The target is the flavin prenyltransferase UbiX from Planctomycetota.

Target sequence: MITGIRIARAYGRRVRCGMRFVLGISGASGACFPLRLLDVLCPEHEVHVVVSDYGKRLLHDEGPGVDALARPGVVMHPHKDVGASIASGSFRHDGMVVLPCSSTSLAAIATGAGSNLLCRAAMVTMKERRRLILCHRETPLSLVDIENMRQVTLAGAVVCPLNPGYYLQPTSIDDLVDFLVARILDLLGVEHDVGRRWN

Starting nanobody, numbered sequentially along the chain: QVQLQESGGGLVQAGGSLRLSCAASGSIFSDLGMGWYRQAPGKQRELVAHSNKYGKIFYADSVKGRFTISRDNAKNTVYLQMNSLKPEDTAVYYCNAEILDEDDIFESYWGQGTQVTVSS

Computed backbone of the complex, before any changes:
């Protein structure tokens, strides 16, 4: 039984209502995105969170701090605990998002060279053929970034860069954040009413 | 090592106001990200408000428009002004400080907590 699945009653039958996700936070600009994603997913969905060392700097510098990740529905995993449950193929989940995904994390995942929990969880997610969404943020892109994006795509991951669209007439940064979070939720297969969709 | 001392909690009727204070010592105050968290019985601790070291302010959606965080760098103190209080705001409120040192070692510090009780 996946912990965090809520049972809702409809016409006297059990309805599955909660999913299990893994969220990796690495050191690329965009602390607002993982926080907004957690606001939408929690507490209905169970989210296992791992933050890289540079991801902690991101949250400290751009966001409300690392401790703000704690909330109902979140299970925190220390970044150096490579024996954590999320590093095992036997830990079943409904998808993993790396948000933001730094160029360093992208490279480590693409090559299998990463030794930290975030990269291990991502590599396990790819080999188990589960949804892996890598929200890379960098401008401009290097050739190395492009080649690594190609490799993870061939391996079955989705590269979902933090490149918002402007056609929904955004009037605030929050509108741009919701644009991308809505796309990530769609890729995860989560029902939601975040943001405004163009048809 | 950072030490945090909260004050200002208490019992208040719904619609009332309280101001929490948190005095910090043992580090350069301007290097700290400072915030307030709360924990209701049987629930996980959650963010209420945060002011990062650059002065950017964050609020939980449940308190936006009602709570205001502010800092007084001269007094090494962070404040939480809580207006229009609701019974669901009842919790132990904790002051939080975060710092990354020059070697990127993350440290997190917590106060002892102060009880806020909002009667209906």
């Amino acid at each position: 039984m996946i912990t965090g699945i809520r049972i809702a009653r409809a016409y006297g039958r059990r309805v599955r209502c909660g999913m299990r996700f893994v969220l990796g936070i690495s050191g690329a600009s965009g602390a607002c995105f993982p926080l907004r994603l957690l606001d939408v997913l929690c507490p209905e969905h169970e989210v296992h969170v791992v933050v890289s060392d540079y991801g902690k700097r991101l949250l400290h510098d751009e966001g409300p701090g690392v401790d703000a990740l704690a909330r109902p529905g979140v299970v925190m995993h220390p970044h150096k605990d490579v024996g954590a449950s999320i590093a095992s193929g036997s830990f079943r989940h409904d998808g993993m998002v790396v948000l933001p995904c730094s160029s360093t994390s992208l490279a480590a995942i693409a090559t299998g060279a990463g030794s930290n929990l975030l990269c291990r969880a991502a590599m396990v997610t790819m080999k188990e053929r589960r949804r892996l969404i890598l929200c890379h943020r960098e401008t401009p892109l290097s050739l190395v970034d492009i080649e690594n994006m190609r490799q993870v795509t061939l391996a079955g991951a989705v590269v979902c860069p933090l490149n918002p669209g402007y056609y929904l007439q955004p009037t605030s940064i929050d509108d741009l954040v919701d644009f991308l979070v809505a796309r990530i939720l769609d890729l995860l297969g989560v029902e939601h009413d975040v943001g405004r969709r163009w048809n | 090592q950072v030490q945090l001392q909260e004050s200002g909690g208490g019992l208040v009727q719904a619609g009332g106001s309280l101001r929490l204070s948190c005095a910090a010592s043992g580090s350069i105050f301007s290097d700290l990200g400072m915030g307030w968290y709360r924990q209701a019985p049987g629930k996980q601790r959650e963010l209420v408000a945060h002011s990062n070291k650059y002065g950017k302010i964050f609020y939980a959606d449940s308190v936006k428009g009602r709570f205001t965080i502010s800092r007084d760098n001269a007094k090494n103190t962070v404040y939480l002004q809580m207006n229009s209080l609701k019974p669901e705001d009842t919790a132990v409120y904790y002051c939080n400080a975060e710092i990354l040192d020059e070697d990127d070692i993350f440290e997190s510090y917590w106060g002892q907590g102060t009880q806020v009780t909002v009667s209906s």

All structures here are computer models, and every effect on binding is predicted from them rather than measured.

## Mutant 1

What happens if the nanobody takes D31N in CDR1 and F58Y in CDR2?

Prediction: The pair is expected to hurt, so the starting sequence remains the working design. N31 gives up a faint touch on target H60. Y58 still rests against target G63 and P64 and adds a hydrogen bond to the backbone of E62. These contacts do not readily explain the drop.

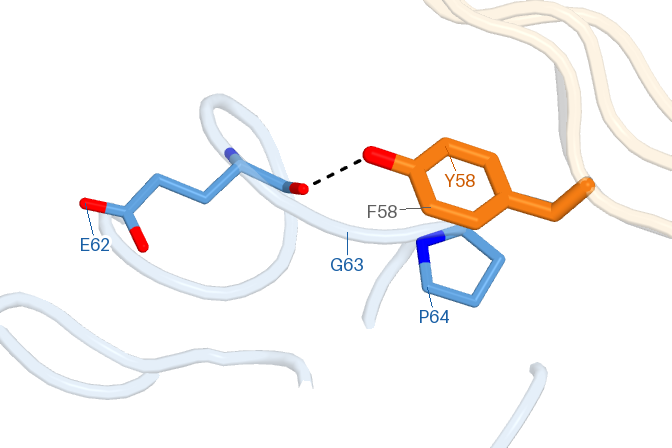
F58Y beside target E62, G63 and P64, with the old side chain gray, the new one orange and target residues blue. Here and below, any dashes link polar atoms that lie close in one sampled model; the discussion ignores those that don't recur across predictions.

## Mutant 2

How does CDR3 respond to E98K and F106W?

Prediction: This mutant ranks lower. K98 forms a salt bridge with target D67, but E98 had hydrogen-bonded to the backbone of target V66 and D67, which may matter more than pairing charges. The larger ring at 106 leaves target K56 and V66 for H60. Binder H50 and N52 also lose hydrogen bonds, although new framework contacts appear.

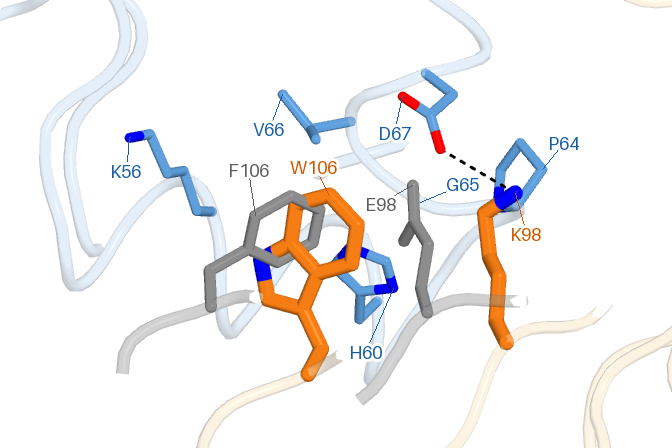
E98K and F106W with target K56, H60, V66 and D67.

## Mutant 3

What about G33Q in CDR1 together with E98Y?

Prediction: Predicted binding is much weaker. Q33 hydrogen-bonds to the backbone of target H60, which glycine only grazed. Y98 bonds to target D67 but lacks glutamate's backbone bonds, and binder N96 and S108 both lose their bonds to D67. The added bulk may disrupt this polar network.

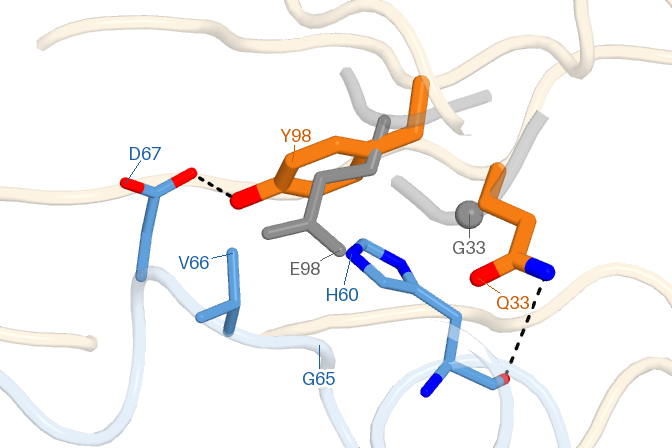
E98Y and G33Q with target H60, G65, V66 and D67.

## Mutant 4

Where do G33H and F58Y take the design?

Prediction: It ranks far lower. Like glycine, H33 hardly reaches target H60. Y58 keeps target P64 but trades G63 for L35 and a hydrogen bond to D39. Binder E98, though unchanged, loses its bonds to the backbone of target V66 and D67, a plausible source of the penalty.

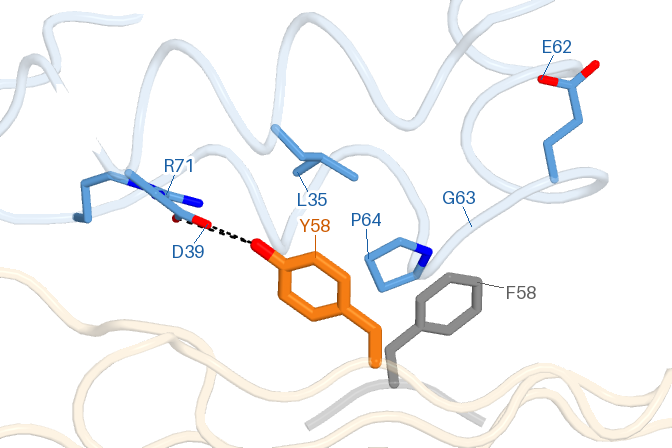
F58Y among target L35, D39, G63 and P64.

## Mutant 5

Do F58I and the CDR3 swap S108K help or hurt?

Prediction: They are expected to hurt badly. The swaps remove a flat ring from target G63 and P64 and a small hydrogen-bonding partner from target D67. The mutant cannot be placed reliably on the target, so its new contacts are unknown.

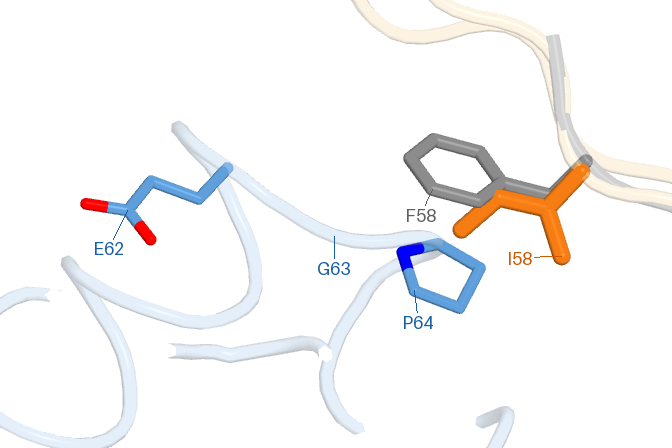
F58I overlaid on the working design's pose, near target E62, G63 and P64.

## Mutant 6

What follows from two CDR2 swaps, Y54F and F58P?

Prediction: Predicted binding is sharply reduced. Previously, Y54 lay against target D61, and F58 against G63 and P64; now no dependable binding arrangement emerges. Proline removes a ring and constrains the backbone, which could disturb CDR2, but this pair does not isolate its effect.

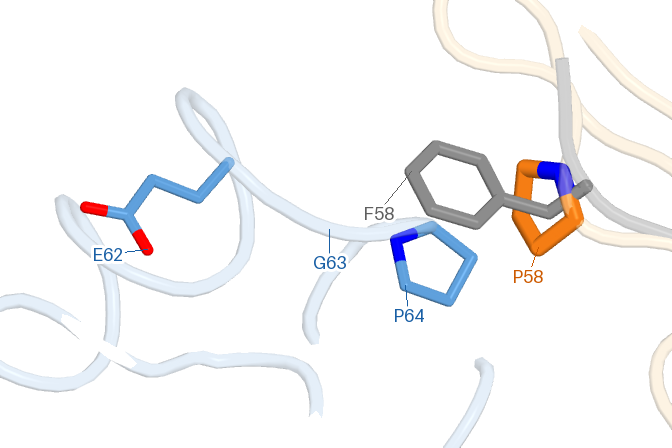
F58P superimposed on the working design's pose, beside target E62, G63 and P64.

## Mutant 7

How do the CDR2 neighbours K53R and Y54F fare?

Prediction: Predicted binding is improved, and both swaps enter the working design. K53 only brushed target H60 and D61, whereas R53 makes a salt bridge to D61, despite lying near the positive target R57. F54 leans on D61 just as tyrosine did. The bridge is a likely contributor, though the swaps are not tested separately.

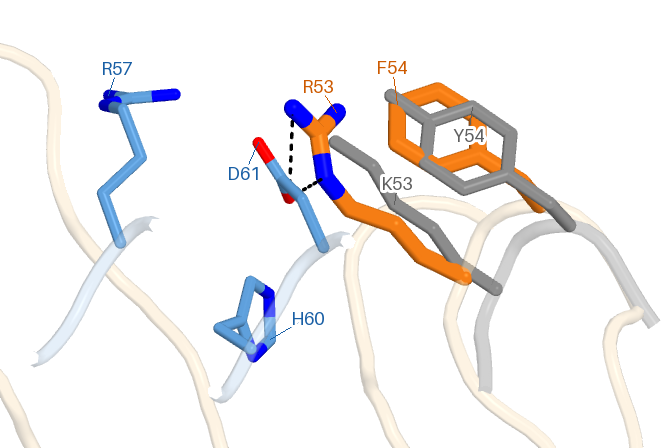
K53R and Y54F with target R57, H60 and D61.

## Mutant 8

What do R53P and F58I do to CDR2?

Prediction: The combination is predicted to be very harmful. P53 touches target H60 but cannot keep the salt bridge to D61, and I58 holds target P64 without G63. The nanobody shifts, and its E98 loses the bond to the backbone of target V66, suggesting that the disturbance spreads into CDR3.

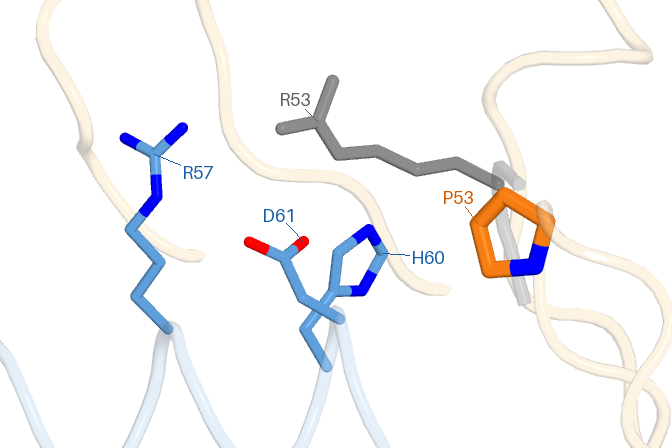
R53P near target R57, H60 and D61.

## Mutant 9

And if G33K accompanies R53Y?

Prediction: This mutant ranks much lower. Tyrosine lacks the charge that paired with target D61, and lysine puts a long chain where glycine sat near target H60. Crowding is possible, but the modelled complex is too uncertain to show it.

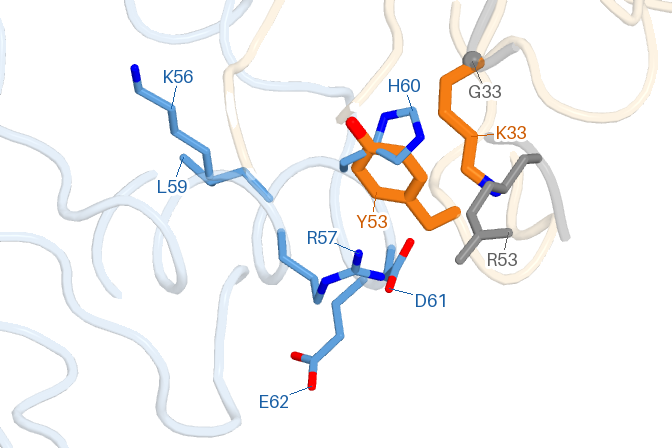
R53Y and G33K laid onto the working design's pose, near target R57, H60 and D61.

## Mutant 10

What is the effect of two leucines, F58L and E98L?

Prediction: Predicted binding is greatly reduced. Leucine offers neither the flat face that F58 laid on target G63 and P64 nor the oxygens with which E98 bonded to the target backbone. Either loss could matter, and there is no trustworthy placement to examine.

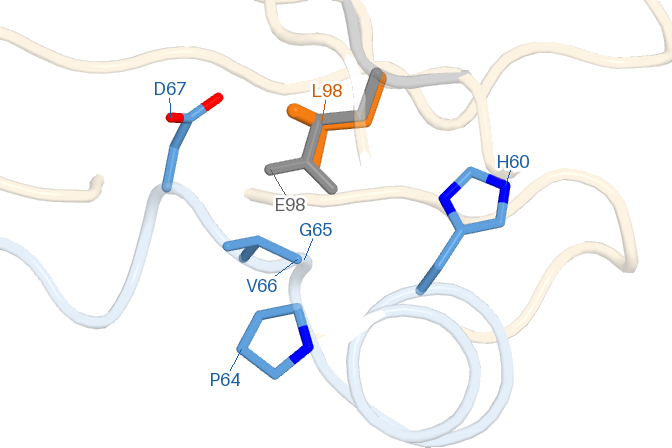
E98L overlaid on the working design's pose, beside target G65, V66 and D67.

## Mutant 11

How does F58Y fare alongside F106L?

Prediction: Predicted binding is weaker. Y58 retains target G63 and P64 and adds a bond to the backbone of E62, as in mutant 1. The smaller L106 keeps target V66 but no longer reaches K56. Lost packing may outweigh the new bond, or burying the hydroxyl may carry its own cost.

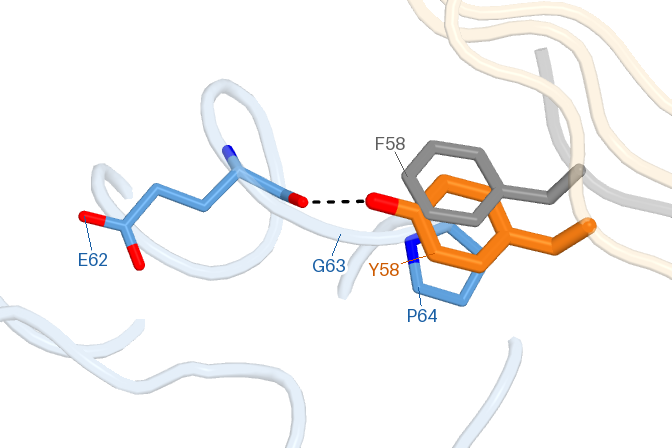
F58Y against target E62, G63 and P64.

## Mutant 12

What comes of smaller side chains in CDR2, with R53S and F54V?

Prediction: Predicted binding is essentially unchanged, and the working design keeps R53 and F54. S53 replaces the salt bridge with hydrogen bonds to target D61 and the backbone of H60, while V54 all but loses contact with D61. Binder N52 and D101 gain bonds to target G63 and R57, respectively. Together these bonds appear to compensate.

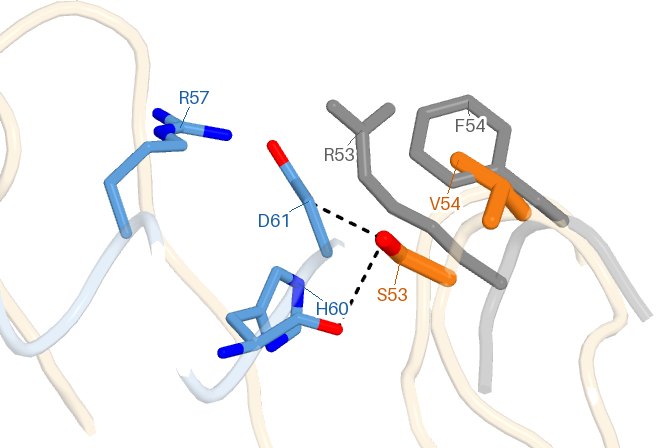
R53S and F54V with target R57, H60 and D61.

## Mutant 13

What should we expect from D31E in CDR1 and L100F in CDR3?

Prediction: The mutant ranks higher and becomes the working design. E31 stays at the fringe of target H60, as aspartate did. F100 keeps leucine's contacts with target R57 and H60 and extends to K56. A broad ring plausibly suits the long hydrocarbon stems of lysine and arginine, although E31 may also contribute.

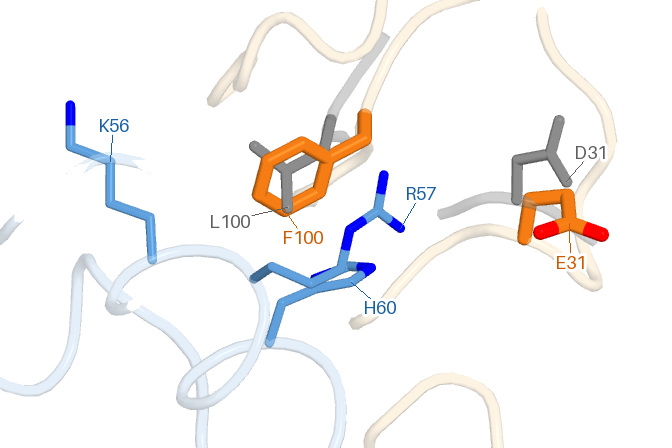
L100F and D31E with target K56, R57 and H60.

## Mutant 14

How does the interface respond to two lysines, N52K and F106K?

Prediction: They are expected to hurt severely. N52 had bonded to the backbone of target D61, and F106 had covered target K56 and V66. A long, charged chain seems a poor substitute in either role, but the model settles on no reliable arrangement that could confirm this.

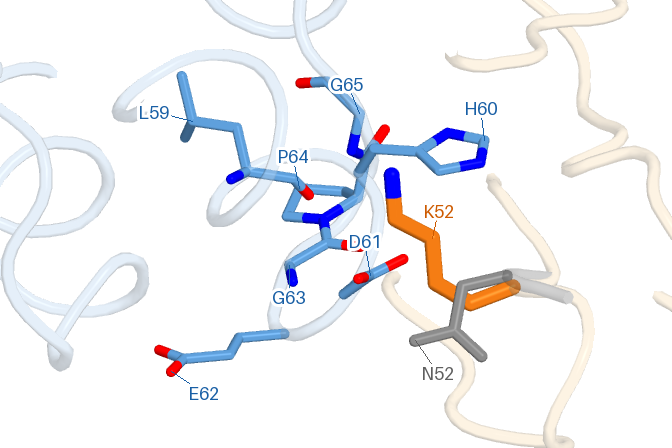
N52K superimposed on the working design's pose, near target H60, D61, E62 and G63.

## Mutant 15

What happens when F58Y is paired with F100T?

Prediction: Predicted binding is far weaker. The short T100 keeps only target R57, giving up K56 and H60, and Y58 keeps only target P64. The nanobody moves, and its framework residue L47 comes off P64. This fits a need for a large side chain at 100, though both swaps may share the blame.

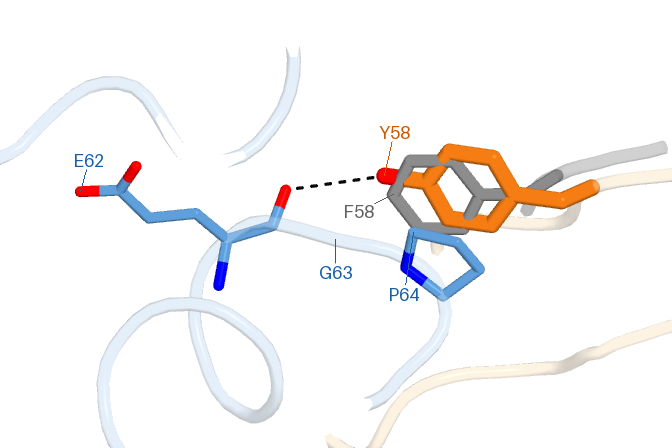
F58Y near target E62, G63 and P64.

## Mutant 16

Where do E98R and F100L leave the design?

Prediction: It ranks far below the working design. R98 forms a salt bridge with target D67 but forfeits glutamate's backbone bonds, echoing K98. L100 merely grazes target R57, where phenylalanine spanned K56, R57 and H60. Binder N52 loses its bond to target D61, and binder F106 leaves target V66. Leucine packed well in the starting design, so arginine may be displacing the loop.

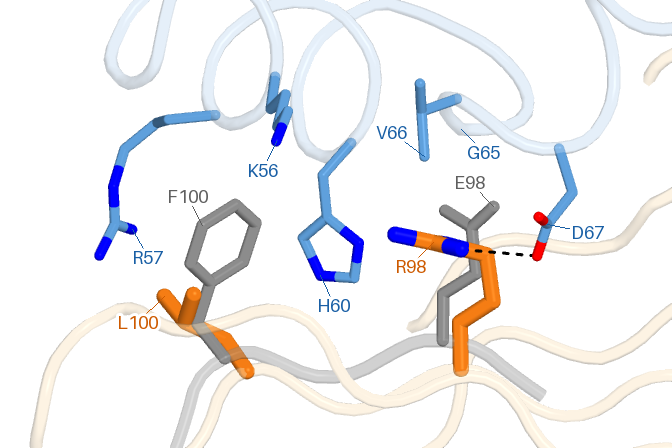
E98R and F100L with target K56, R57, H60, V66 and D67.

## What the target wants

The best design overall is mutant 13, which carries D31E, K53R, Y54F and L100F. It ranks higher than the start, and its interface is modelled with confidence.

Final sequence: QVQLQESGGGLVQAGGSLRLSCAASGSIFSELGMGWYRQAPGKQRELVAHSNRFGKIFYADSVKGRFTISRDNAKNTVYLQMNSLKPEDTAVYYCNAEIFDEDDIFESYWGQGTQVTVSS

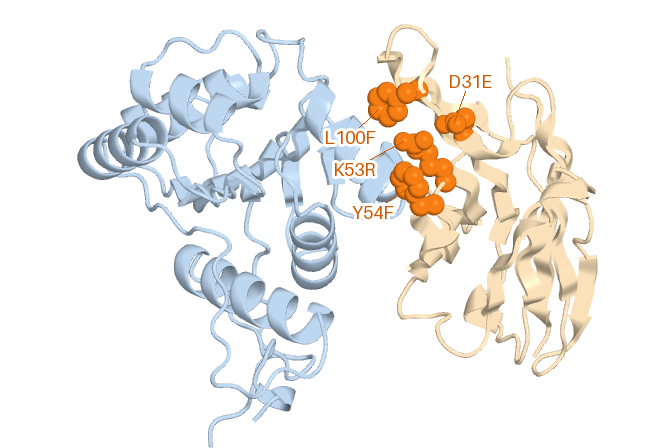
The final complex, with the target pale blue, the binder pale orange and side chains that differ from the start as orange spheres.

Because every mutant carries two swaps, preferences at single positions are inferences. The predictions favor glutamate at binder position 98, bonding to the backbone of target V66 and D67 despite the nearby like charge. Binder N96 and S108 add hydrogen bonds to D67, and binder H50 and N52 hold the target backbone at P64 and D61. Framework residues Y37, Q44, L47 and W110 complete the interface, though they are never varied.

Phenylalanine is favored at three binder sites: 58 over target G63 and P64, 100 across K56, R57 and H60, and 106 against K56 and V66. Near target D61, binder R53 with F54 does well, and S53 with V54 does about equally, so either a salt bridge or hydrogen bonds seem able to serve. Binder position 31 remains peripheral.

The predictions argue against bulky residues at binder position 33, proline at 53 or 58, lysine at 52, 106 or 108, and replacing F58 even with tyrosine. They also disfavor trading the backbone bonds of E98 for a salt bridge to target D67.